# Mutating an antibody Fv against a Chryseobacterium nuclear transport factor 2 family protein

The target is a nuclear transport factor 2 family protein from Chryseobacterium.

Target sequence: MKNADTIMIKSVFADNAILQTITKSDVVKTEKLQNFLSSFSKLSKNDADEKIKFEAINIDGNLASVFTPYEFYYKGKFSHCGANSFQLVKQNNVWKIQYLIDTRRTNCNK

Starting Fv, numbered sequentially along each chain: VH: EVQLVESGGGLVQPGGSLRLSCAASGFRLLVASIHWVRQAPGKGLEWVAYIFELFSLTSYADSVKGRFTISADTSKNTAYLQMNSLRAEDTAVYYCARAFFSLFLLGIFDYWGQGTLVTVSS VL: DIQMTQSPSSLSASVGDRVTITCRASQSIYSKLAWYQQKPGKAPKLLIYSASSLQSGVPSRFSGSGSGTDFTLTISSLQPEDFATYYCQQYYSLPFTFGQGTKVEIK

The two are predicted to dock like this:
């Protein structure tokens, strides 16, 4: 069952957005947007929190490149960290995610 | 150092308009979730609206929807709350606050401004 | 909308006392709960997020617990600077909502 937050998050992705994760074997796994949104809806109802930092932001007209280190917490306890790499496009004066790739690890500088 | 400074509050007649400003420093507004939270005199806190400019996300509380508009000018690192058709029940101190960003969670307010008072009275 | 109900509305306590404030949600919010401290004339200050995670720079005498609908903020040994109003807040769904507040006063 989708809620208003899930519908709003879908609106920030370009229709042909590419979502990928770099797995532990250095293999890049591509995920369909529909599958991501389904997983996101379930996770948003759980005890998951994510803290991100905008480390790098580069903008050229209708293109933006954004790099965000993150920390993920489950039930208030640190779980893992990584980084998100976003490529954003501005279409009709609205920014959309065209490409997202992330990493995940437990060896974090704490 | 992260700072948020509200301005633009004042006395206004019912049905009038005001525009509040939230000037940010120490971070880039483009990549932040900025919220307005208000507190009527002697009362608790009420969430009003938010903007996350990079993703073009906005949302409003039902009590202000259609009357208030949140926006941002990233070149000035400033968010705005345009308040139209003001009512007596809109009288409050208005805070702007930054939430730490999460694709899943937008509502944990780690930095707040000092607030600006809006009084709606005949 | 999710209603947040705090108990008590106010309390009087002495320096050194253990203080407990409760917060109840009208439906499950899992652990999507934050606690704030507000002193007169000042903006709220974040103390706890995710029900039990202590914000950086907040003294360890503050702790939070609970999940689902019932949550607790505890101050293990009340200090003079802790006399303030405390608010819980759910961030599970829009609109985000706050409890009505608990005023902690010096006895």
């Amino acid at each position: 069952m989708k809620n208003a937050d899930t519908i709003m998050i879908k609106s920030v992705f370009a229709d042909n957005a590419i979502l990928q994760t770099i797995t532990k074997s250095d293999v890049v796994k591509t995920e369909k947007l529909q599958n991501f949104l389904s997983s996101f809806s379930k996770l948003s109802k759980n005890d998951a929190d994510e803290k991100i930092k905008f480390e790098a932001i580069n903008i050229d007209g209708n293109l933006a490149s954004v790099f965000t280190p993150y920390e993920f917490y489950y039930k208030g306890k640190f779980s893992h960290c990584g980084a998100n790499s976003f490529q954003l496009v501005k279409q009709n004066n609205v920014w959309k995610i065209q490409y997202l790739i992330d990493t995940r690890r437990t060896n974090c500088n704490k | 150092e992260v700072q948020l400074v509200e301005s633009g509050g004042g006395l206004v007649q019912p049905g009038g308009s005001l525009r509040l400003s939230c000037a940010a420093s120490g971070f880039r507004l483009l990549v932040a979730s900025i919220h307005w939270v208000r507190q009527a005199p002697g009362k608790g806190l009420e969430w009003v609206a938010y903007i996350f400019e990079l993703f073009s996300l906005t949302s409003y509380a039902d009590s202000v929807k259609g009357r208030f508009t949140i926006s941002a000018d990233t070149s000035k690192n400033t968010a705005y709350l345009q308040m139209n058709s003001l009512r007596a029940e809109d009288t409050a101190v208005y805070y702007c606050a930054r939430a730490f960003f999460s694709l899943f969670l937008l509502g944990i307010f780690d930095y707040w401004g000092q607030g600006t008072l809006v009084t709606v009275s005949s | 909308d999710i209603q947040m109900t705090q108990s008590p509305s106010s309390l009087s306590a002495s320096v050194g006392d253990r203080v407990t404030i409760t917060c109840r949600a009208s439906q499950s919010i899992y652990s999507k709960l934050a606690w704030y401290q507000q002193k007169p004339g000042k903006a709220p200050k974040l103390l706890i997020y995710s029900a039990s995670s202590l914000q950086s720079g907040v003294p360890s005498r503050f702790s939070g617990s609970g999940s689902g609908t019932d949550f607790t903020l505890t101050i293990s040994s009340l200090q003079p600077e802790d006399f303030a109003t405390y608010y819980c807040q759910q961030y599970y769904s829009l609109p985000f909502t706050f409890g009505q507040g608990t005023k902690v006063e010096i006895k």

All structures and binding outcomes here are computational predictions, not measurements.

## Glutamine in place of VH Gly107

The first variant puts glutamine in place of VH Gly107 in CDR-H3, and computed binding holds about level. Neither residue makes a lasting contact with the target, so the added amide appears to be tolerated without finding a partner. The starting Fv remains the parent sequence.

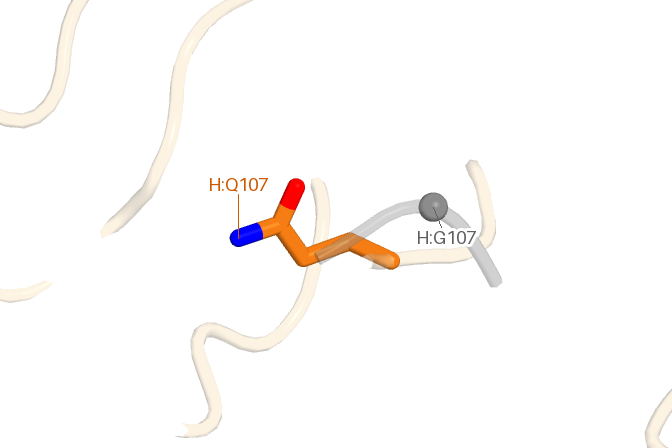
Glutamine (orange) in place of VH Gly107 (gray), with no target residue (blue in close-ups) near enough to draw. Here and below, any dashes link polar atoms that lie close in one sampled model; the text follows the consensus of the predictions, so the two can differ.

## Arginine in place of VH Phe100, threonine in place of VL Tyr30

With arginine in place of VH Phe100 in CDR-H3 and threonine in place of VL Tyr30 in CDR-L1, computed binding goes up sharply. The phenylalanine rests against target Lys51, whereas the arginine brings a like charge near it. The tyrosine lies against target Lys45 and Asn46, while the smaller threonine only grazes that Lys45.

Neither local change explains the gain. Elsewhere, VH Ser102 gains a hydrogen bond to target Asp49, VH Leu103 meets target Phe40, and VH Phe104 meets target Ser44, although VL Lys32 and VL Ser50 lose hydrogen bonds. CDR-H3 may be seating better, but neither mutation can be credited alone. Both enter the parent sequence.

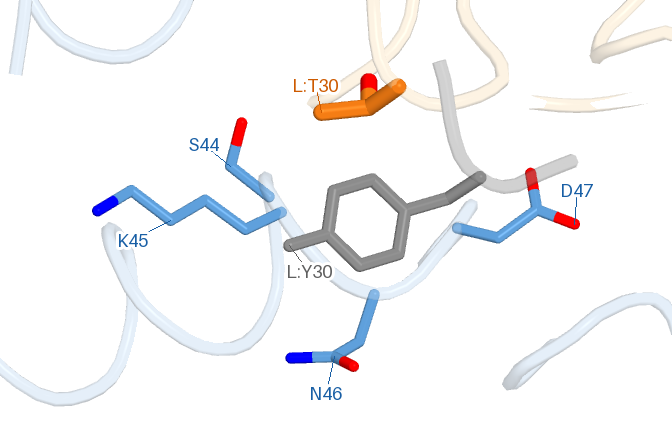
Threonine in place of VL Tyr30, beside target Ser44, Lys45, Asn46 and Asp47.

## Aspartate in place of VH Arg28, leucine in place of VL Phe96

Aspartate in place of VH Arg28 in CDR-H1, paired with leucine in place of VL Phe96 in CDR-L3, sends computed binding down. The arginine leans on target Ile57 and the phenylalanine on target Ala4, and neither replacement keeps a stable contact. Arginine's long carbon stem can cover a hydrophobic neighbour in a way that aspartate cannot, so lost packing at either site could be responsible. Neither mutation is kept.

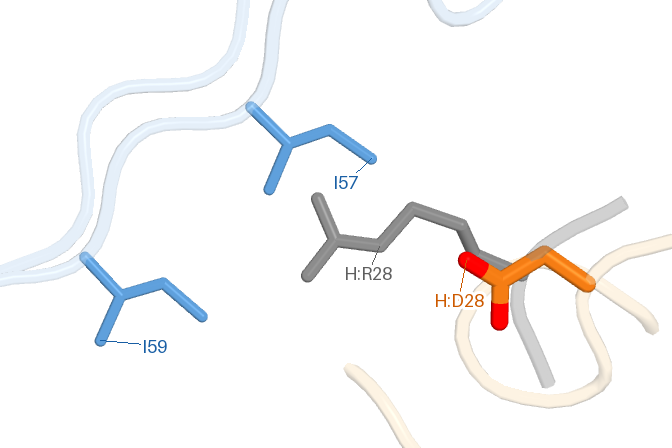
Aspartate in place of VH Arg28, with target Ile57 and Ile59.

## Proline in place of VH Ser56

Proline in place of VH Ser56 in CDR-H2 takes computed binding far down. The serine sits against target Val94, but the variant yields no reliable model of the complex, so its contacts cannot be read. Proline restricts the backbone and removes its amide hydrogen, which may distort the loop. Serine stays.

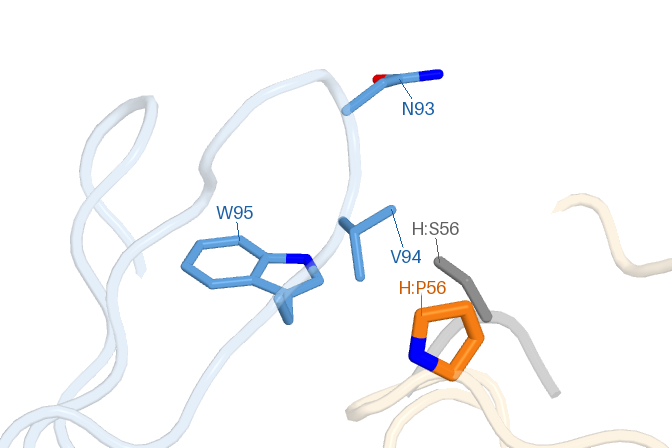
Proline in place of VH Ser56, with target Asn93, Val94 and Trp95.

## Tyrosine in place of VH Ser102, phenylalanine in place of VH Leu103

When CDR-H3 carries tyrosine in place of VH Ser102 and phenylalanine in place of VH Leu103, computed binding goes down. The serine hydrogen-bonds to target Asp49 and the backbone of target Glu50, while the tyrosine merely rests on that glutamate. The new phenylalanine keeps the leucine's contact with target Phe40 and also touches target Glu50.

Next door, VH Phe104 leaves target Leu43, Ser44 and Ala48 for target Ile9 and Ile97. The added bulk seems not to repay the lost hydrogen bonds, though the two mutations cannot be separated. The parent sequence is unchanged.

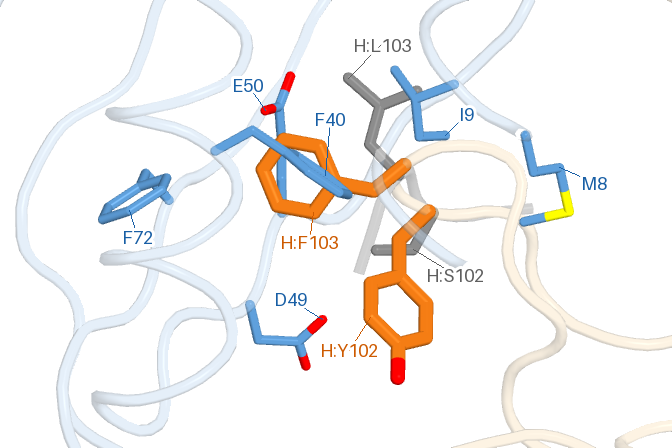
Tyrosine in place of VH Ser102 and phenylalanine in place of VH Leu103, among target residues including Phe40, Asp49 and Glu50.

## Aspartate in place of VL Ser31

This variant has aspartate in place of VL Ser31 in CDR-L1, and computed binding goes down steeply. The serine lightly touches target Asp47, whereas the mutated Fv cannot be placed on the target with confidence. Repulsion between neighbouring carboxylates is a plausible cause. The mutation is dropped.

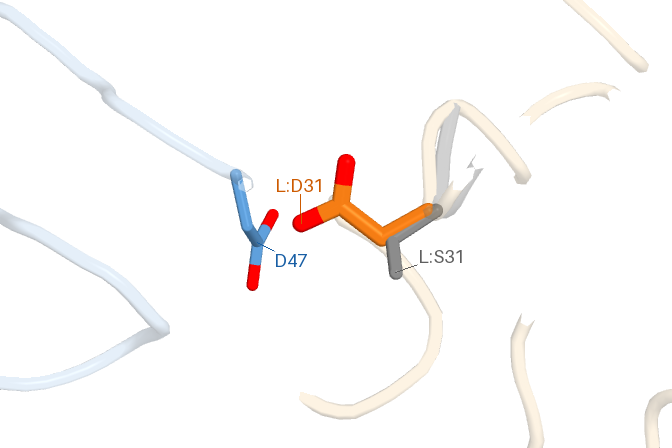
Aspartate in place of VL Ser31, overlaid on the parent's pose beside target Asp47.

## Valine in place of VH Phe55, histidine in place of VL Tyr92

Combining valine in place of VH Phe55 in CDR-H2 with histidine in place of VL Tyr92 in CDR-L3 drives computed binding far down. The phenylalanine nestles against target Val12 and Ile97. The tyrosine lies on target Asn3, and its backbone hydrogen-bonds to that of target Ala4.

The variant's pose is too uncertain to interpret. Valine may be too short to cover the hydrophobic patch, but the histidine could also contribute. Both aromatic residues stay in the parent sequence.

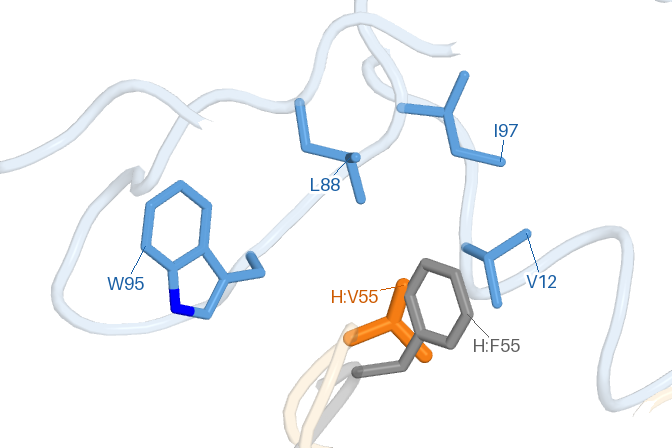
Valine in place of VH Phe55, with target Val12, Leu88, Trp95 and Ile97.

## Lysine in place of VL Tyr92

With only lysine in place of VL Tyr92, computed binding goes down. The tyrosine's contacts with target Asn3 and Ala4 give way to a hydrogen bond to the backbone of target Ser44. Meanwhile VH Ser102, VH Phe104 and VH Leu105 lose contacts with target Asp49, suggesting that a VL mutation can unsettle CDR-H3. The lysine is not carried forward.

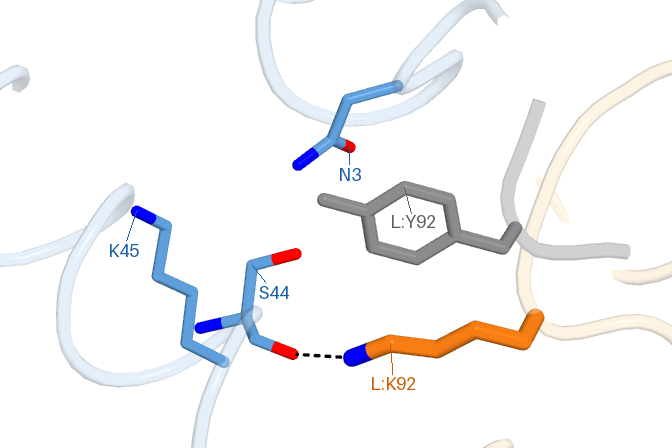
Lysine in place of VL Tyr92, near target Asn3, Ser44 and Lys45.

## Tyrosine in place of VH Phe101

Tyrosine in place of VH Phe101 in CDR-H3 moves computed binding up. Both rings lie against target Ile52 and Phe54, but the tyrosine also forms a backbone-to-backbone hydrogen bond with that Ile52. VH Leu103 gains a similar bond with target Glu50, and VH Phe55 reaches target Trp95, while VH Ser56 leaves target Val94.

Since the new hydrogen bonds involve the main chain, the benefit may come from the loop's alignment with the target strand more than from the hydroxyl directly. The tyrosine joins the parent sequence.

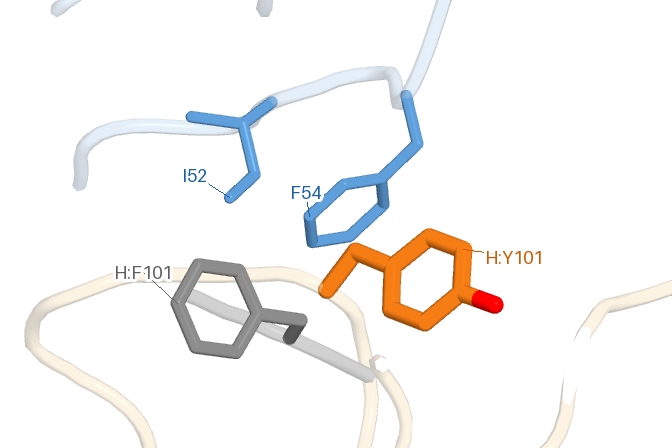
Tyrosine in place of VH Phe101, with target Ile52 and Phe54.

## Glutamine in place of VH Gly107, tyrosine in place of VH Ile108

Glutamine in place of VH Gly107 returns, now with tyrosine in place of VH Ile108, and computed binding goes up. Unlike the glycine, the glutamine hydrogen-bonds to target Asp49, a natural partner for an amide donor. Neither residue at VH position 108 steadily touches the target.

The whole pose shifts. VH Leu30 meets target Ile59, and VH Ser56 regains target Val94 and bonds to the backbone of target Trp95. VH Arg100 escapes the like charge of target Lys51, although VH Ser102 loses its bond to target Asp49.

Glutamine alone makes little difference in the starting Fv, so the gain could reflect the tyrosine, the pair, or the mutations adopted in between. Both are carried forward.

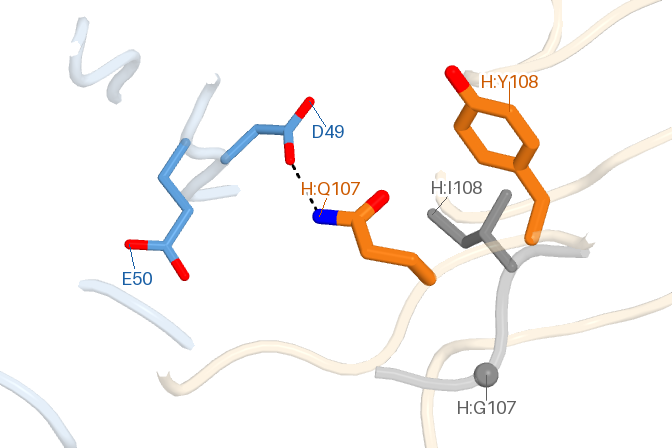
Glutamine in place of VH Gly107 and tyrosine in place of VH Ile108, with target Asp49 and Glu50.

## Serine in place of VH Arg28, leucine in place of VH Val31

In CDR-H1, serine in place of VH Arg28 and leucine in place of VH Val31 bring computed binding down. The arginine lies along target Ile57 and hydrogen-bonds to its backbone, and serine does neither. The leucine touches target Phe54 and Ile57 just as valine does. Losing the arginine is the likelier cause, consistent with the earlier aspartate variant, though neither variant isolates it. The parent sequence stands.

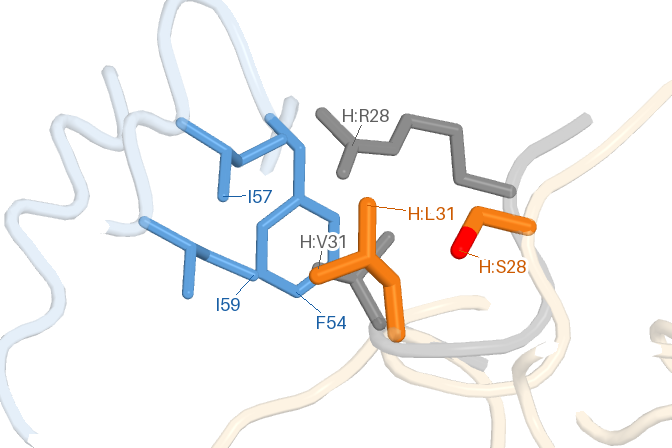
Serine in place of VH Arg28 and leucine in place of VH Val31, near target Phe54, Ile57 and Ile59.

## Glutamine in place of VH Tyr101

Glutamine in place of VH Tyr101 leaves computed binding about the same. Like tyrosine, it packs against target Ile52 and Phe54, so a ring appears dispensable in this parent. VH Leu54 picks up target Val66, perhaps offsetting contacts lost by VH Leu30 and VH Phe104. Tyrosine is retained.

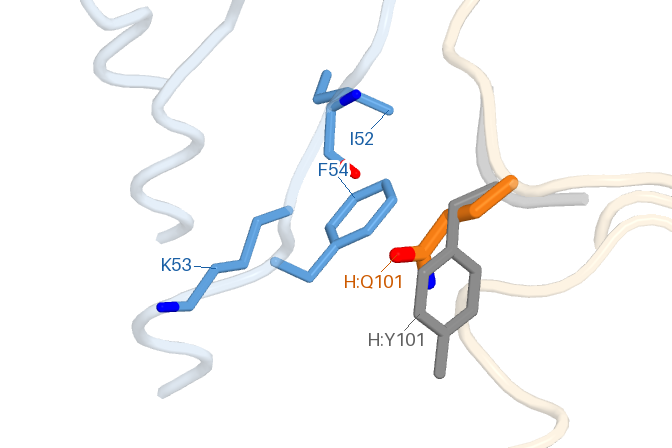
Glutamine in place of VH Tyr101, with target Ile52, Lys53 and Phe54.

## Isoleucine in place of VH Tyr101

With isoleucine in place of VH Tyr101, computed binding hardly moves. This branched side chain also covers target Ile52 and Phe54, which suggests that several shapes can supply the packing. VH Leu54 again gains target Val66, while VH Leu30 leaves target Ile59 and VL Lys32 loses its salt bridge to target Asp49. The parent sequence keeps its tyrosine.

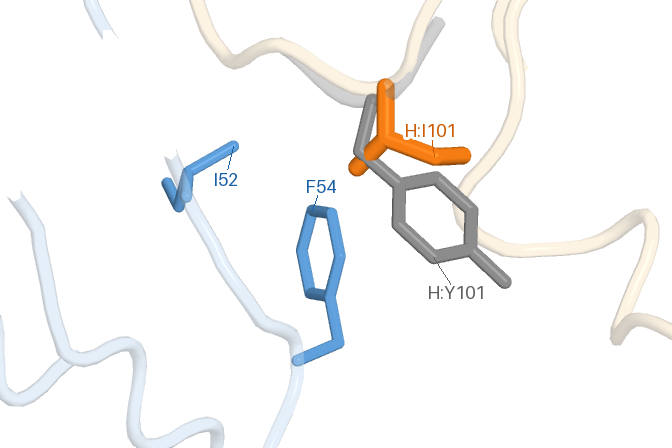
Isoleucine in place of VH Tyr101, beside target Ile52 and Phe54.

## Tryptophan in place of VH Ser56

Tryptophan in place of VH Ser56 pushes computed binding down. Serine fits against target Val94 and hydrogen-bonds to the backbone of target Trp95, whereas the new indole only brushes the valine and the bond disappears. VH Leu30 also loses target Ile59. Together with the proline result, this suggests a need for a small residue with an unconstrained backbone. The mutation is set aside.

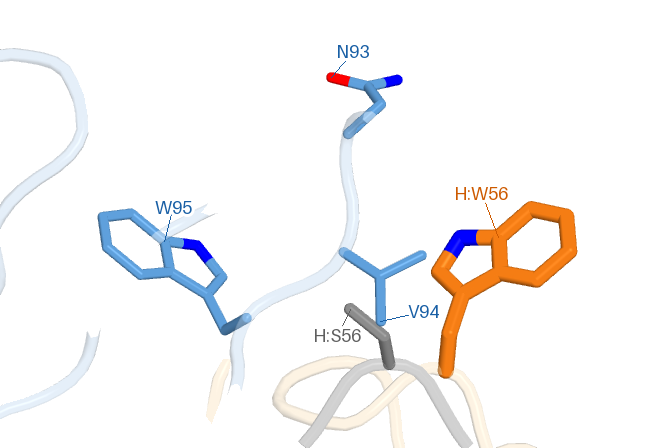
Tryptophan in place of VH Ser56, with target Asn93, Val94 and Trp95.

## Glutamine in place of VH Tyr101, asparagine in place of VL Ser93

Pairing glutamine in place of VH Tyr101 with asparagine in place of VL Ser93 in CDR-L3 leaves computed binding essentially unchanged. The glutamine preserves packing with target Ile52 and Phe54. The serine has no lasting contact, and the asparagine only skims target Lys2 and Asp5, probably too lightly to matter. Neither mutation is adopted.

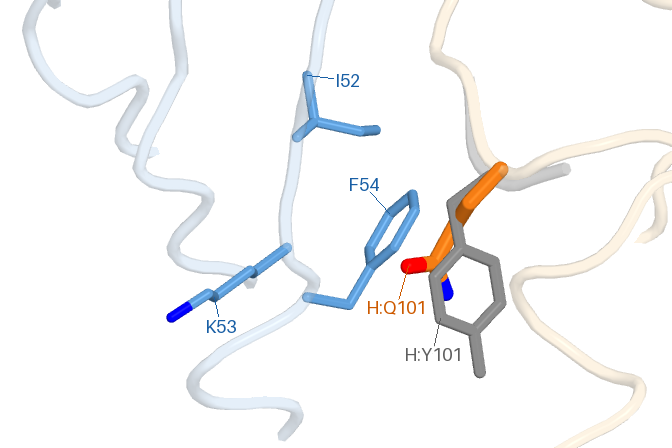
Glutamine in place of VH Tyr101, near target Ile52, Lys53 and Phe54.

## The resulting Fv

The best design has arginine in place of VH Phe100, tyrosine in place of VH Phe101, glutamine in place of VH Gly107, tyrosine in place of VH Ile108 and threonine in place of VL Tyr30. Its computed binding is far above that of the starting Fv, and its interface is confidently predicted.

Final sequence: VH: EVQLVESGGGLVQPGGSLRLSCAASGFRLLVASIHWVRQAPGKGLEWVAYIFELFSLTSYADSVKGRFTISADTSKNTAYLQMNSLRAEDTAVYYCARARYSLFLLQYFDYWGQGTLVTVSS VL: DIQMTQSPSSLSASVGDRVTITCRASQSITSKLAWYQQKPGKAPKLLIYSASSLQSGVPSRFSGSGSGTDFTLTISSLQPEDFATYYCQQYYSLPFTFGQGTKVEIK

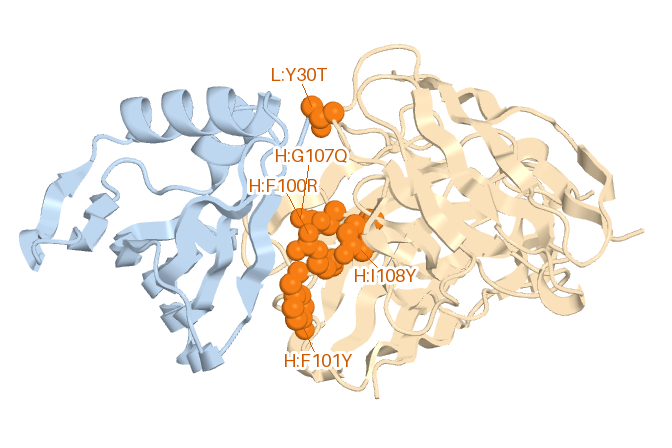
The final complex, with the target pale blue, the Fv pale orange and side chains that differ from the start as orange spheres.

## What this target wants from a binder

The predictions favor hydrophobic side chains on CDR-H2 and CDR-H3. VH Leu54, Phe55 and Leu57 cover target Met8, Val12, Leu88 and Ile97, while VH Leu103, Phe104 and Leu105 engage an aromatic surface that includes target Phe13, Phe36, Phe40 and Phe86. VH position 101 packs against target Ile52 and Phe54, with tyrosine, glutamine and isoleucine serving about equally.

Around the target's acidic Asp47, Asp49 and Glu50, the models favor hydrogen-bond donors and positive charges, supplied by VH Arg100, Ser102 and Gln107 and by VL Thr30, Ser31 and Lys32. They also favor a long arginine at VH position 28, a small serine at VH position 56 and tyrosine at VL position 92.

The predictions argue against an acidic residue facing target Asp47, proline or tryptophan at VH position 56, and paired aromatics at VH positions 102 and 103. Shortening VH Arg28 or VH Phe55 also looks unfavorable, though that evidence comes only from variants with a second mutation.